# Minibinder mutations at the surface of a streptococcal isochorismatase

Target, isochorismatase from Streptococcus (possibly a single domain): MSPLLNRKSDEKVFQKKYNSIFKETGLKDYLDKEDIGRLVLCGMQTEYCVDASVKVGFEFDYKLVIPEGAFTTFDGEDASAEKINTFYQKIWDRRFVDVLDYKNIFN

Starting binder, 84 residues: KKKKDDDDDNKWVVIGMFDLGGKNPAVILNRKEAEKFIELAREIFKKLDDDDDDDDEEELEEKALELMKEIMKYVEKLLKAQNQ

Predicted structure:
């Protein structure tokens, strides 16, 4: 726990306790207050908090993008990280999010 | 108000999330800083994907912790640049 987390001003950091970035974090309230409806998601782990956040964010009607290659996980007991990432990307793309080359997201 | 360059009625916000068996921050970034954050994340993730098939749990946790430190340093730089 870094004291540096107390110095942000324009960018915000939220502590999460559960897989979804929305559950008990205050993030949704902040996004609603700022009238933000378009989210680019990245991080790890693919099958845990990224997937949970994709699904919950979609249910809240956010427009979602995931940049290609900006999510990952570790090898699991039953599948490699590569297979897990490919499996989830196939589920998400054009059903819950758009997967885009990151160079194309902000144009 | 900056017009035109598709600012800002509908700007994209970047949220990074990292879950290492506990708590992970979510980070909100602006659009221009976001490309650097995404590129950094992709480089780090590529290293994680290739280095290890992973098994040693302790080693894996150490790598994940280093990743978190790098992400938080990057977040801190973005916050400083915005807050000036």
């Amino acid at each position: 726990m870094s004291p540096l987390l107390n110095r942000k001003s324009d960018e915000k950091v939220f502590q999460k306790k559960y897989n979804s970035i929305f559950k008990e974090t205050g993030l949704k309230d902040y996004l609603d207050k700022e009238d933000i409806g378009r989210l680019v998601l990245c991080g790890m782990q693919t099958e845990y908090c990224v997937d949970a956040s994709v699904k919950v964010g979609f249910e809240f009607d956010y427009k979602l993008v995931i940049p290609e290659g900006a999510f990952t996980t570790f090898d699991g007991e039953d599948a490699s990280a590569e297979k897990i990432n490919t499996f989830y990307q196939k589920i998400w793309d054009r059903r819950f999010v758009d997967v885009l080359d990151y160079k194309n997201i902000f144009n | 108000k900056k017009k035109k360059d598709d600012d800002d009625d509908n700007k994209w916000v970047v949220i990074g999330m990292f879950d290492l068996g506990g708590k992970n921050p979510a980070v909100i970034l602006n659009r221009k800083e976001a490309e650097k954050f995404i590129e950094l994340a992709r480089e780090i993730f590529k290293k994680l994907d290739d280095d290890d098939d992973d098994d040693d749990e302790e080693e894996l946790e150490e790598k994940a912790l280093e990743l978190m430190k790098e992400i938080m340093k990057y977040v801190e730089k973005l916050l400083k640049a915005q807050n000036q």

The binder's first strand pairs with the target backbone from Arg38 to Met44, while its first helix lies against target Pro67 to Thr72, Tyr102 and Phe106. All structures and binding outcomes here are computational predictions, not measurements, and only experiments could confirm them. Each design mutates the parent sequence, the best binder so far, and is compared with it.

## Asp9 to Arg, Phe18 to Ser

Binder Asp9 grazes target Asp35, and Phe18 rests on target Gly43. The design is level with the parent sequence by the score and is not kept. The binder shifts, Arg9 brushes target Asn107, and Ser18 forms a backbone hydrogen bond to target Lys16, perhaps offsetting the lost packing.

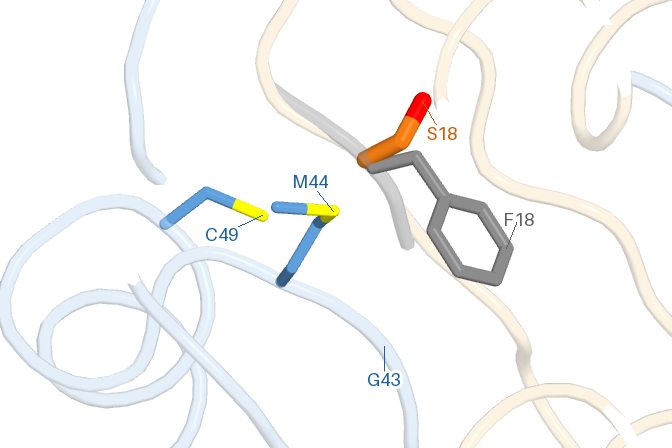
Phe18 to Ser near target Gly43, Met44 and Cys49, with the old side chain gray, the new one orange and target residues blue. Throughout, dashed lines are the polar contacts of just the one model drawn; the text goes by what most predictions agree on, which may be fewer bonds.

## Asp53 to Lys, Met72 to Trp, Glu76 to Met

None of these binder residues touches the target consistently. In silico performance is essentially unchanged, and the parent sequence stays. Only Trp72 reaches the target, skimming Val13, so the interface gains little.

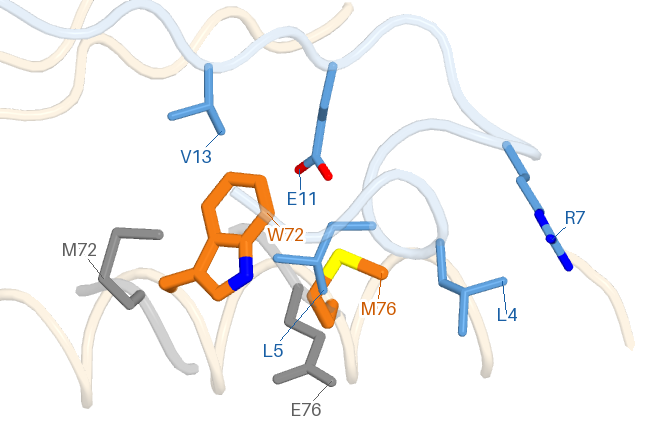
Met72 to Trp and Glu76 to Met, with target Arg7, Glu11 and Val13.

## Asn24 to Asp, Phe37 to Tyr

Binder Asn24 lies against target Lys16, and Phe37 against target Cys42. By the model, binding is about as likely as before, so neither mutation is retained. Asp24 only grazes target Gln15 and Tyr37 has no stable partner, suggesting that the original contacts matter little.

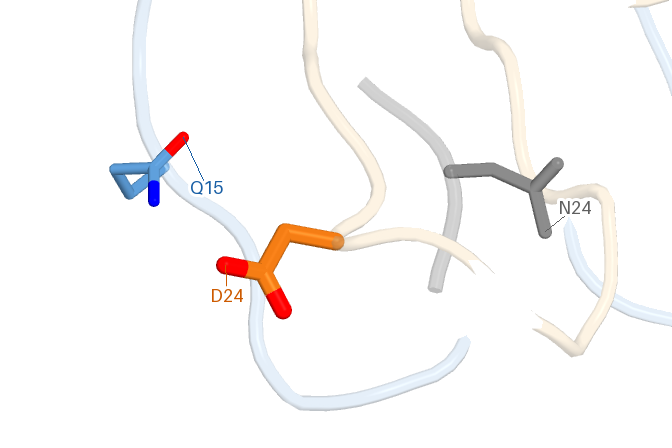
Asn24 to Asp beside target Gln15, with the old binder overlaid on the new pose.

## Lys3 to Tyr, Ala34 to Gln

Binder Lys3 has no lasting target contact, while Ala34 meets target Phe106. This design outperforms in silico and becomes the parent sequence. Tyr3 settles against target Lys63, Val65 and Leu100, and Gln34 still meets Phe106. An aromatic ring covering nonpolar surface could explain the gain, although neither mutation is tested alone.

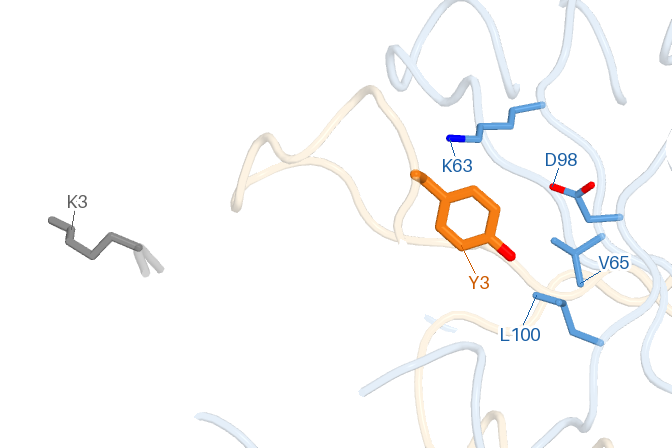
Lys3 to Tyr near target Lys63, Val65 and Leu100, with the old binder overlaid on the new pose.

## Arg31 to Tyr, Phe45 to Tyr

Binder Arg31 pairs its backbone with target Asp10 and forms a salt bridge with target Glu34. Phe45 nestles among target Gly43, Met44, Ala70, Phe71 and Thr72. The design is inferior by the score and is dropped. Tyr31 still touches Asp10 but loses both polar links, and Tyr45 loses Met44. Either the missing charge or the added hydroxyl could be responsible.

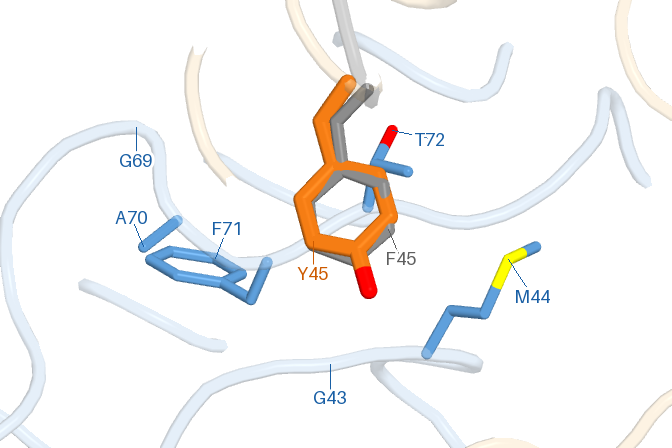
Phe45 to Tyr among target Gly43, Met44, Ala70, Phe71 and Thr72.

## Glu35 to Asp, Glu39 to Asp, Ala64 to Glu

These binder residues contact target Phe106, Tyr102 and Phe74, respectively. The model rates the design less likely to bind, and it is discarded. Asp39 gains a hydrogen bond to Tyr102 and Glu64 stays on Phe74, but Asp35 scarcely reaches Phe106. Binder Asp49 also loses its hydrogen bond to target Thr72. Shorter acids may cover the aromatic rings less well.

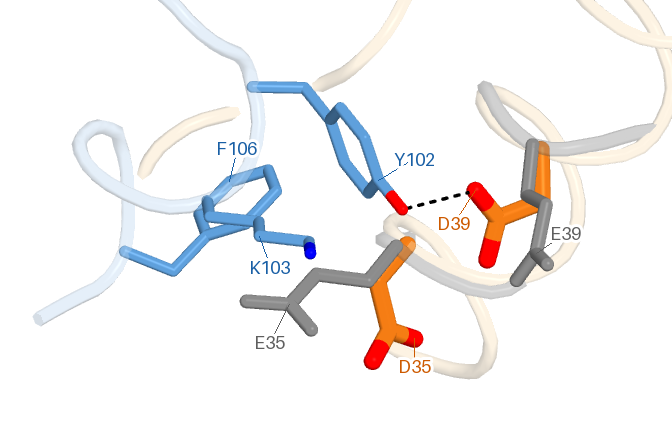
Glu35 to Asp and Glu39 to Asp, with target Tyr102, Lys103 and Phe106.

## Arg31 to Ile, Glu33 to Met

Binder Arg31 links to target Asp10 and Glu34, whereas Glu33 has no regular partner. The design underperforms in silico and is not adopted. Ile31 only brushes Asp10, and Met33 grazes target Phe106. The binder moves, breaking the backbone pairing of its Val27 with target Phe14. Both replacements of Arg31 remove its salt bridge, which may help anchor this region.

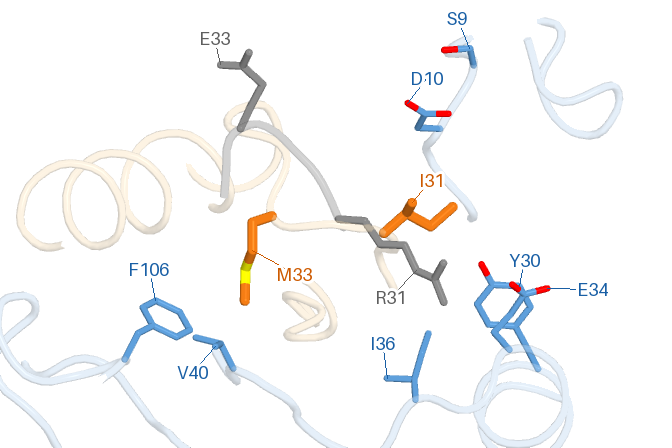
Arg31 to Ile and Glu33 to Met, with target Asp10, Glu34 and Phe106.

## Asp19 to Glu, Glu57 to Ile, Leu79 to Ala

Binder Asp19 forms a salt bridge with target Lys16, touches Cys49 and pairs with the Met44 backbone. Glu57 skims target Asp75, and Leu79 rests on target Glu11 and Val13. The score shows no clear difference, leaving the parent sequence in place. Only the backbone pairing survives, at Glu19, so the other contacts appear dispensable here.

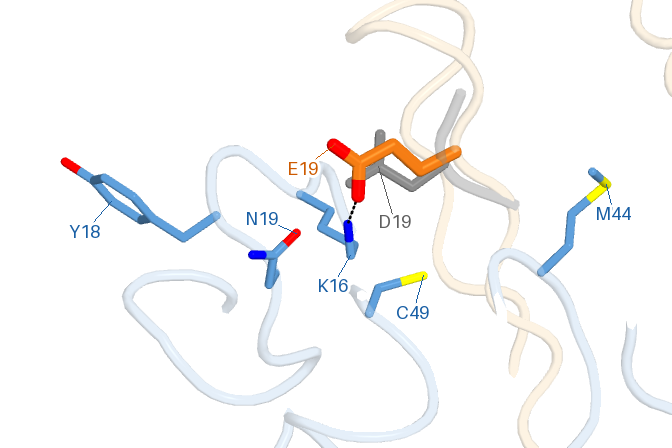
Asp19 to Glu, with target Lys16, Met44 and Cys49.

## Pro25 to Ile, Glu35 to Asp, Phe45 to Tyr

Binder Pro25 lies on target Lys16 and makes a backbone hydrogen bond to Gln15. Glu35 touches target Phe106, and Phe45 sits between target Met44 and Phe71. By the model, this design is less likely to bind, so it is set aside. The binder repositions: Ile25 only grazes target Phe14 and Lys16, Asp35 loses contact, and Tyr45 retains just target Thr72. The cost may be spread across all three sites.

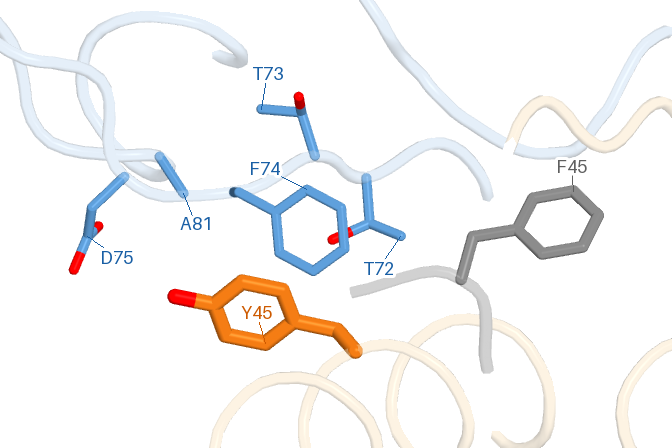
Phe45 to Tyr near target Thr72, Thr73 and Phe74, with the old binder overlaid on the new pose.

## Gln34 to Ile, Glu35 to Val

Both binder residues lean on target Phe106. The result is inferior by the score, and the parent sequence stands. Both new residues still touch Phe106, and Val35 adds target Tyr102, so contacts do not explain the decline. One possibility is that β-branched side chains suit this helix poorly.

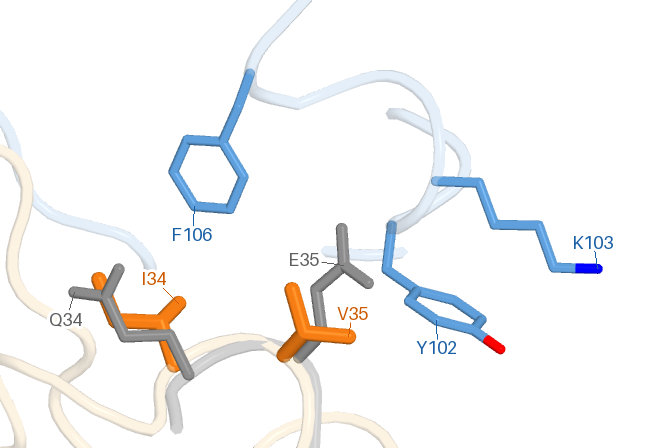
Gln34 to Ile and Glu35 to Val, with target Tyr102, Lys103 and Phe106.

## Leu20 to Val, Asp49 to Leu, Asp52 to Ile

Binder Leu20 contacts target Met44 and Phe74, Asp49 hydrogen-bonds to target Thr72, and Asp52 has no fixed partner. The design is more likely to bind, by the model, and all three mutations carry forward. Val20 keeps both neighbors. Leu49 lightly touches target Thr72, Ala81, Glu82 and Asn85, and Ile52 brushes target Thr73, Asp75 and Ala81. Removing negative charge near Asp75 and Glu82 may outweigh the lost hydrogen bond.

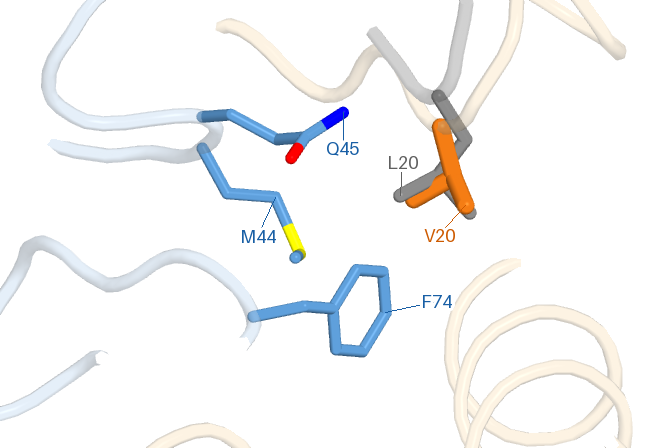
Leu20 to Val, with target Met44, Gln45 and Phe74.

## Ala26 to Ile, Ala41 to Ile

Binder Ala26, in the second strand, skims target Val13, Phe14 and Lys16. Ala41, in the first helix, makes no sustained contact. Superior by the score, this design becomes the parent sequence. Ile26 now presses against target Val13, and Ile41 against target Ala70. The larger nonpolar side chains probably fill gaps left by alanine, although a few contacts elsewhere disappear.

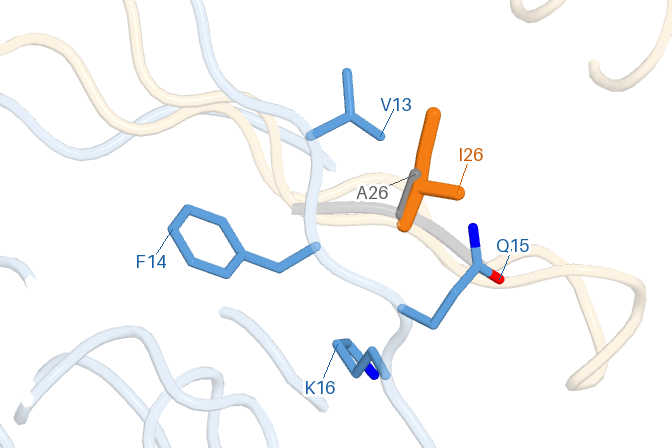
Ala26 to Ile, with target Val13, Phe14, Gln15 and Lys16.

## Pro25 to Trp, Ile52 to Asn

Binder Pro25 rests on target Lys16 and pairs with its backbone, while Ile52 grazes the target loop around Asp75. The design performs comparably in silico and is not taken forward. Trp25 trades Lys16 for target Val13 and Gln15, and Asn52 hydrogen-bonds to Asp75. These new interactions may balance those lost.

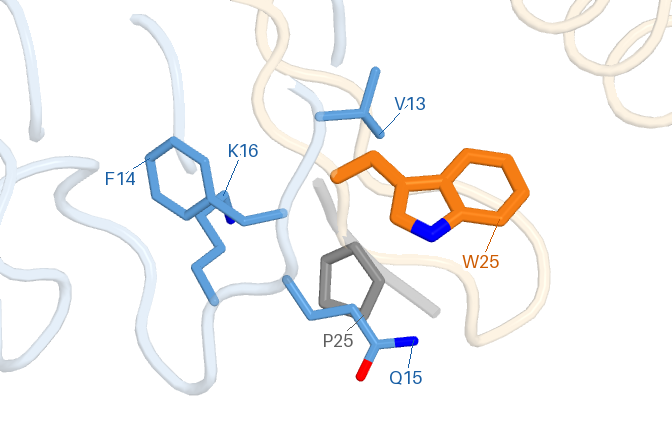
Pro25 to Trp, with target Val13, Phe14, Gln15 and Lys16.

## Lys11 to Gly, Leu60 to Gln

Binder Lys11 brushes target Arg38, and Leu60 lies on target Phe74. The design outperforms the parent sequence in silico and replaces it. Gly11 and Gln60 keep the same partners, so direct contacts offer little explanation. Repulsion may ease, since a positive charge beside Arg38 is removed and binder Asp53 no longer sits close to target Asp75.

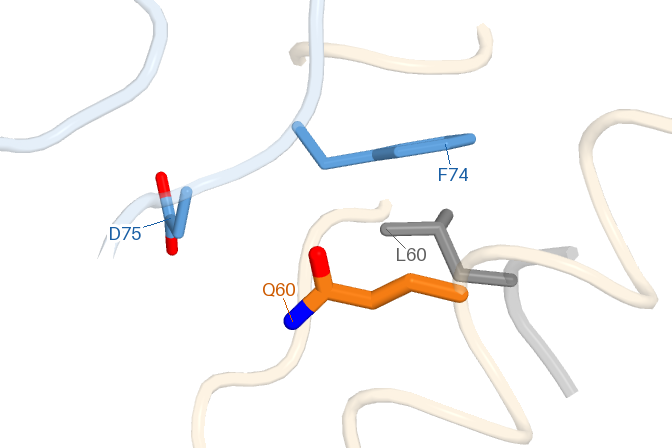
Leu60 to Gln, with target Phe74 and Asp75.

## Trp12 to Glu, Met17 to His, Leu29 to Met

Binder Trp12 covers target Arg38, Leu39, Val40, Lys63, Val65 and Phe106. Met17 fits among target Ile21, Leu41, Cys49, Val50 and Ser53. Leu29 touches target Phe14 and Tyr30 and pairs with the Lys12 backbone. The model finds the design far less likely to bind, and it is rejected. Glu12 gains a salt bridge to Arg38 but otherwise keeps only Phe106. His17 adds hydrogen bonds but loses Leu41 and Ser53, and Met29 touches only target Glu11. The polar gains probably cannot repay so much lost hydrophobic packing.

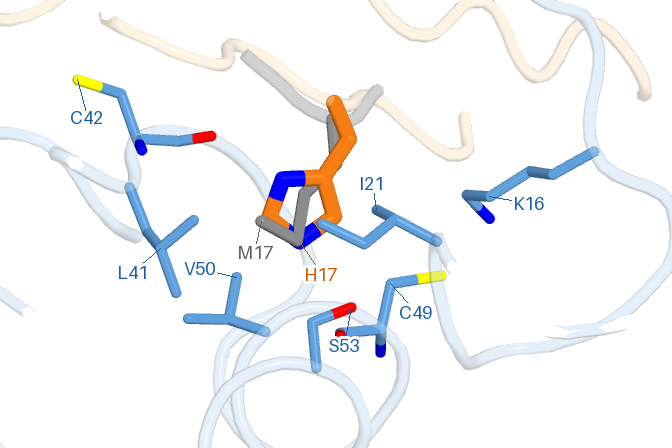
Met17 to His among target Ile21, Leu41, Cys49, Val50 and Ser53.

## Pro25 to Glu, Phe45 to Tyr

Binder Pro25 pairs with target Lys16, and Phe45 contacts target Gly43, Met44 and Ala70 to Thr72. By the score, the design is greatly inferior and is dropped. Glu25 only skims target Val13 to Lys16, and binder Asp19 loses its salt bridge to Lys16. Tyr45 keeps its neighbors, though its hydroxyl may be costly to bury. Every design containing Tyr45 falls behind, but none isolates it.

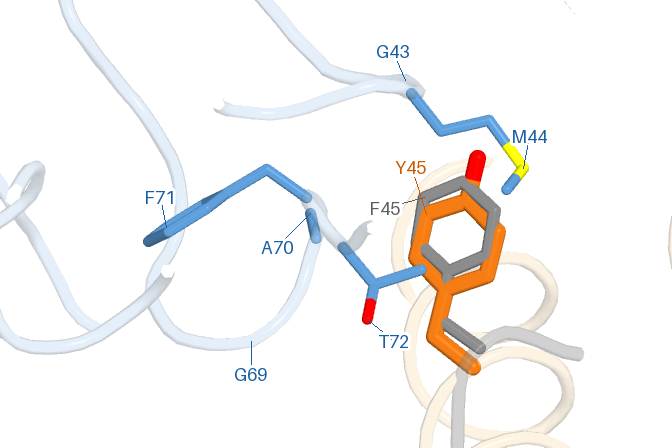
Phe45 to Tyr, with target Gly43, Met44 and Gly69 to Thr72.

## Asp8 to Ser, Pro25 to Ala, Ile26 to Val

Binder Asp8 has no persistent contact, Pro25 holds target Lys16, and Ile26 meets target Val13. This combination underperforms in silico, so the parent sequence remains. Ser8 stays free and Ala25 only grazes target Phe14. Val26 pairs with the Phe14 backbone and touches target Ile21. Smaller side chains may let this strand settle less favorably.

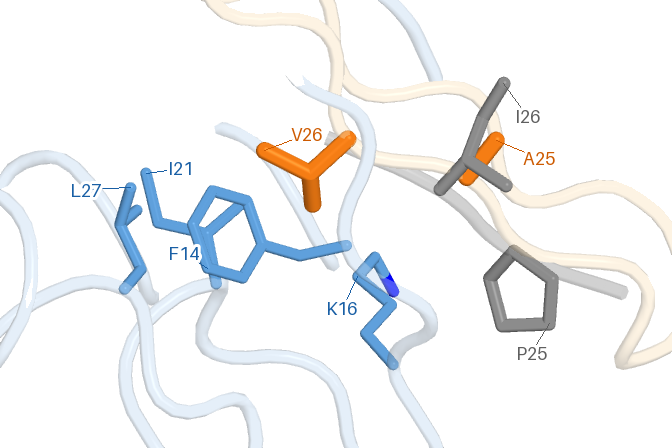
Pro25 to Ala and Ile26 to Val near target Phe14, Lys16 and Ile21, with the old binder overlaid on the new pose.

## Asn30 to Ser, Glu39 to Arg, Ile41 to Arg

Binder Asn30 contacts target Glu11, Glu39 contacts target Tyr102, and Ile41 contacts target Cys42 and Ala70. Binding becomes much less likely, by the model, and the design is discarded. Ser30 only brushes target Asp10 and Glu11, and neither arginine finds a stable partner. The binder shifts, and its Ile38, Arg42 and Phe45 each lose a contact. A long, charged side chain at the nonpolar site of Ile41 plausibly displaces the helix.

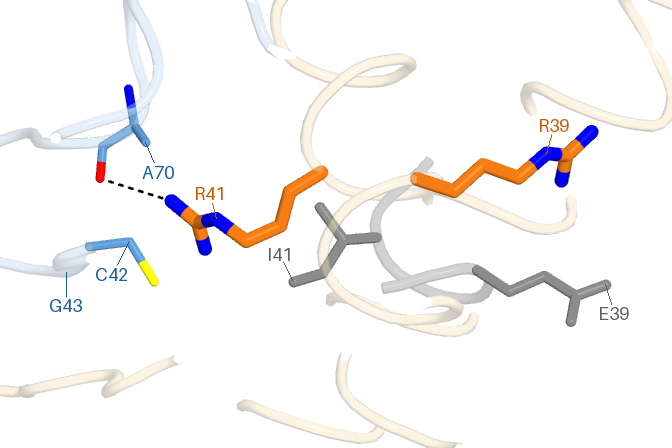
Glu39 to Arg and Ile41 to Arg, with target Cys42, Gly43 and Ala70 and the old binder overlaid on the new pose.

## The best sequence and what the target favors

Best binder overall: KKYKDDDDDNGWVVIGMFDVGGKNPIVILNRKEQEKFIELIREIFKKLLDDIDDDDEEEQEEKALELMKEIMKYVEKLLKAQNQ

It carries Tyr3, Gly11, Val20, Ile26, Gln34, Ile41, Leu49, Ile52 and Gln60. It is far superior to the starting binder by the score, and its interface is predicted with confidence. Tyr3's earlier contacts are absent from this final model, so its role is uncertain.

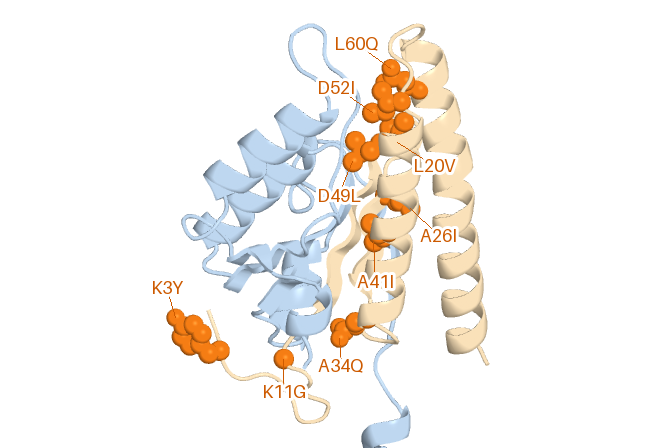
The whole final complex, with the target pale blue, the binder pale orange and side chains that differ from the start as orange spheres.

The predictions favor a binder that pairs backbones with two target segments, Arg38 to Met44 and Asp10 to Lys16, and supports them with hydrophobic side chains. Binder Trp12 spreads over target Val40 and Val65, Met17 fills the site beside target Leu41 and Val50, and Leu29 meets target Phe14 and Tyr30. Along the binder's first helix, Ile38 and Phe45 supply further nonpolar packing. Isoleucine is favored at binder positions 26 and 41, arginine at 31 near target Glu34, and uncharged residues at 49 and 52 near the target's acidic groups. Long polar side chains at binder positions 34, 35 and 39 suit target Tyr102 and Phe106.

The predictions argue against polar or charged replacements at binder positions 12, 17 and 41, tyrosine at 45, and shorter or β-branched residues at 35. Binder Pro25 is best retained, as only the design with tryptophan there holds level. Because every design combines mutations, these single-position preferences remain inferences.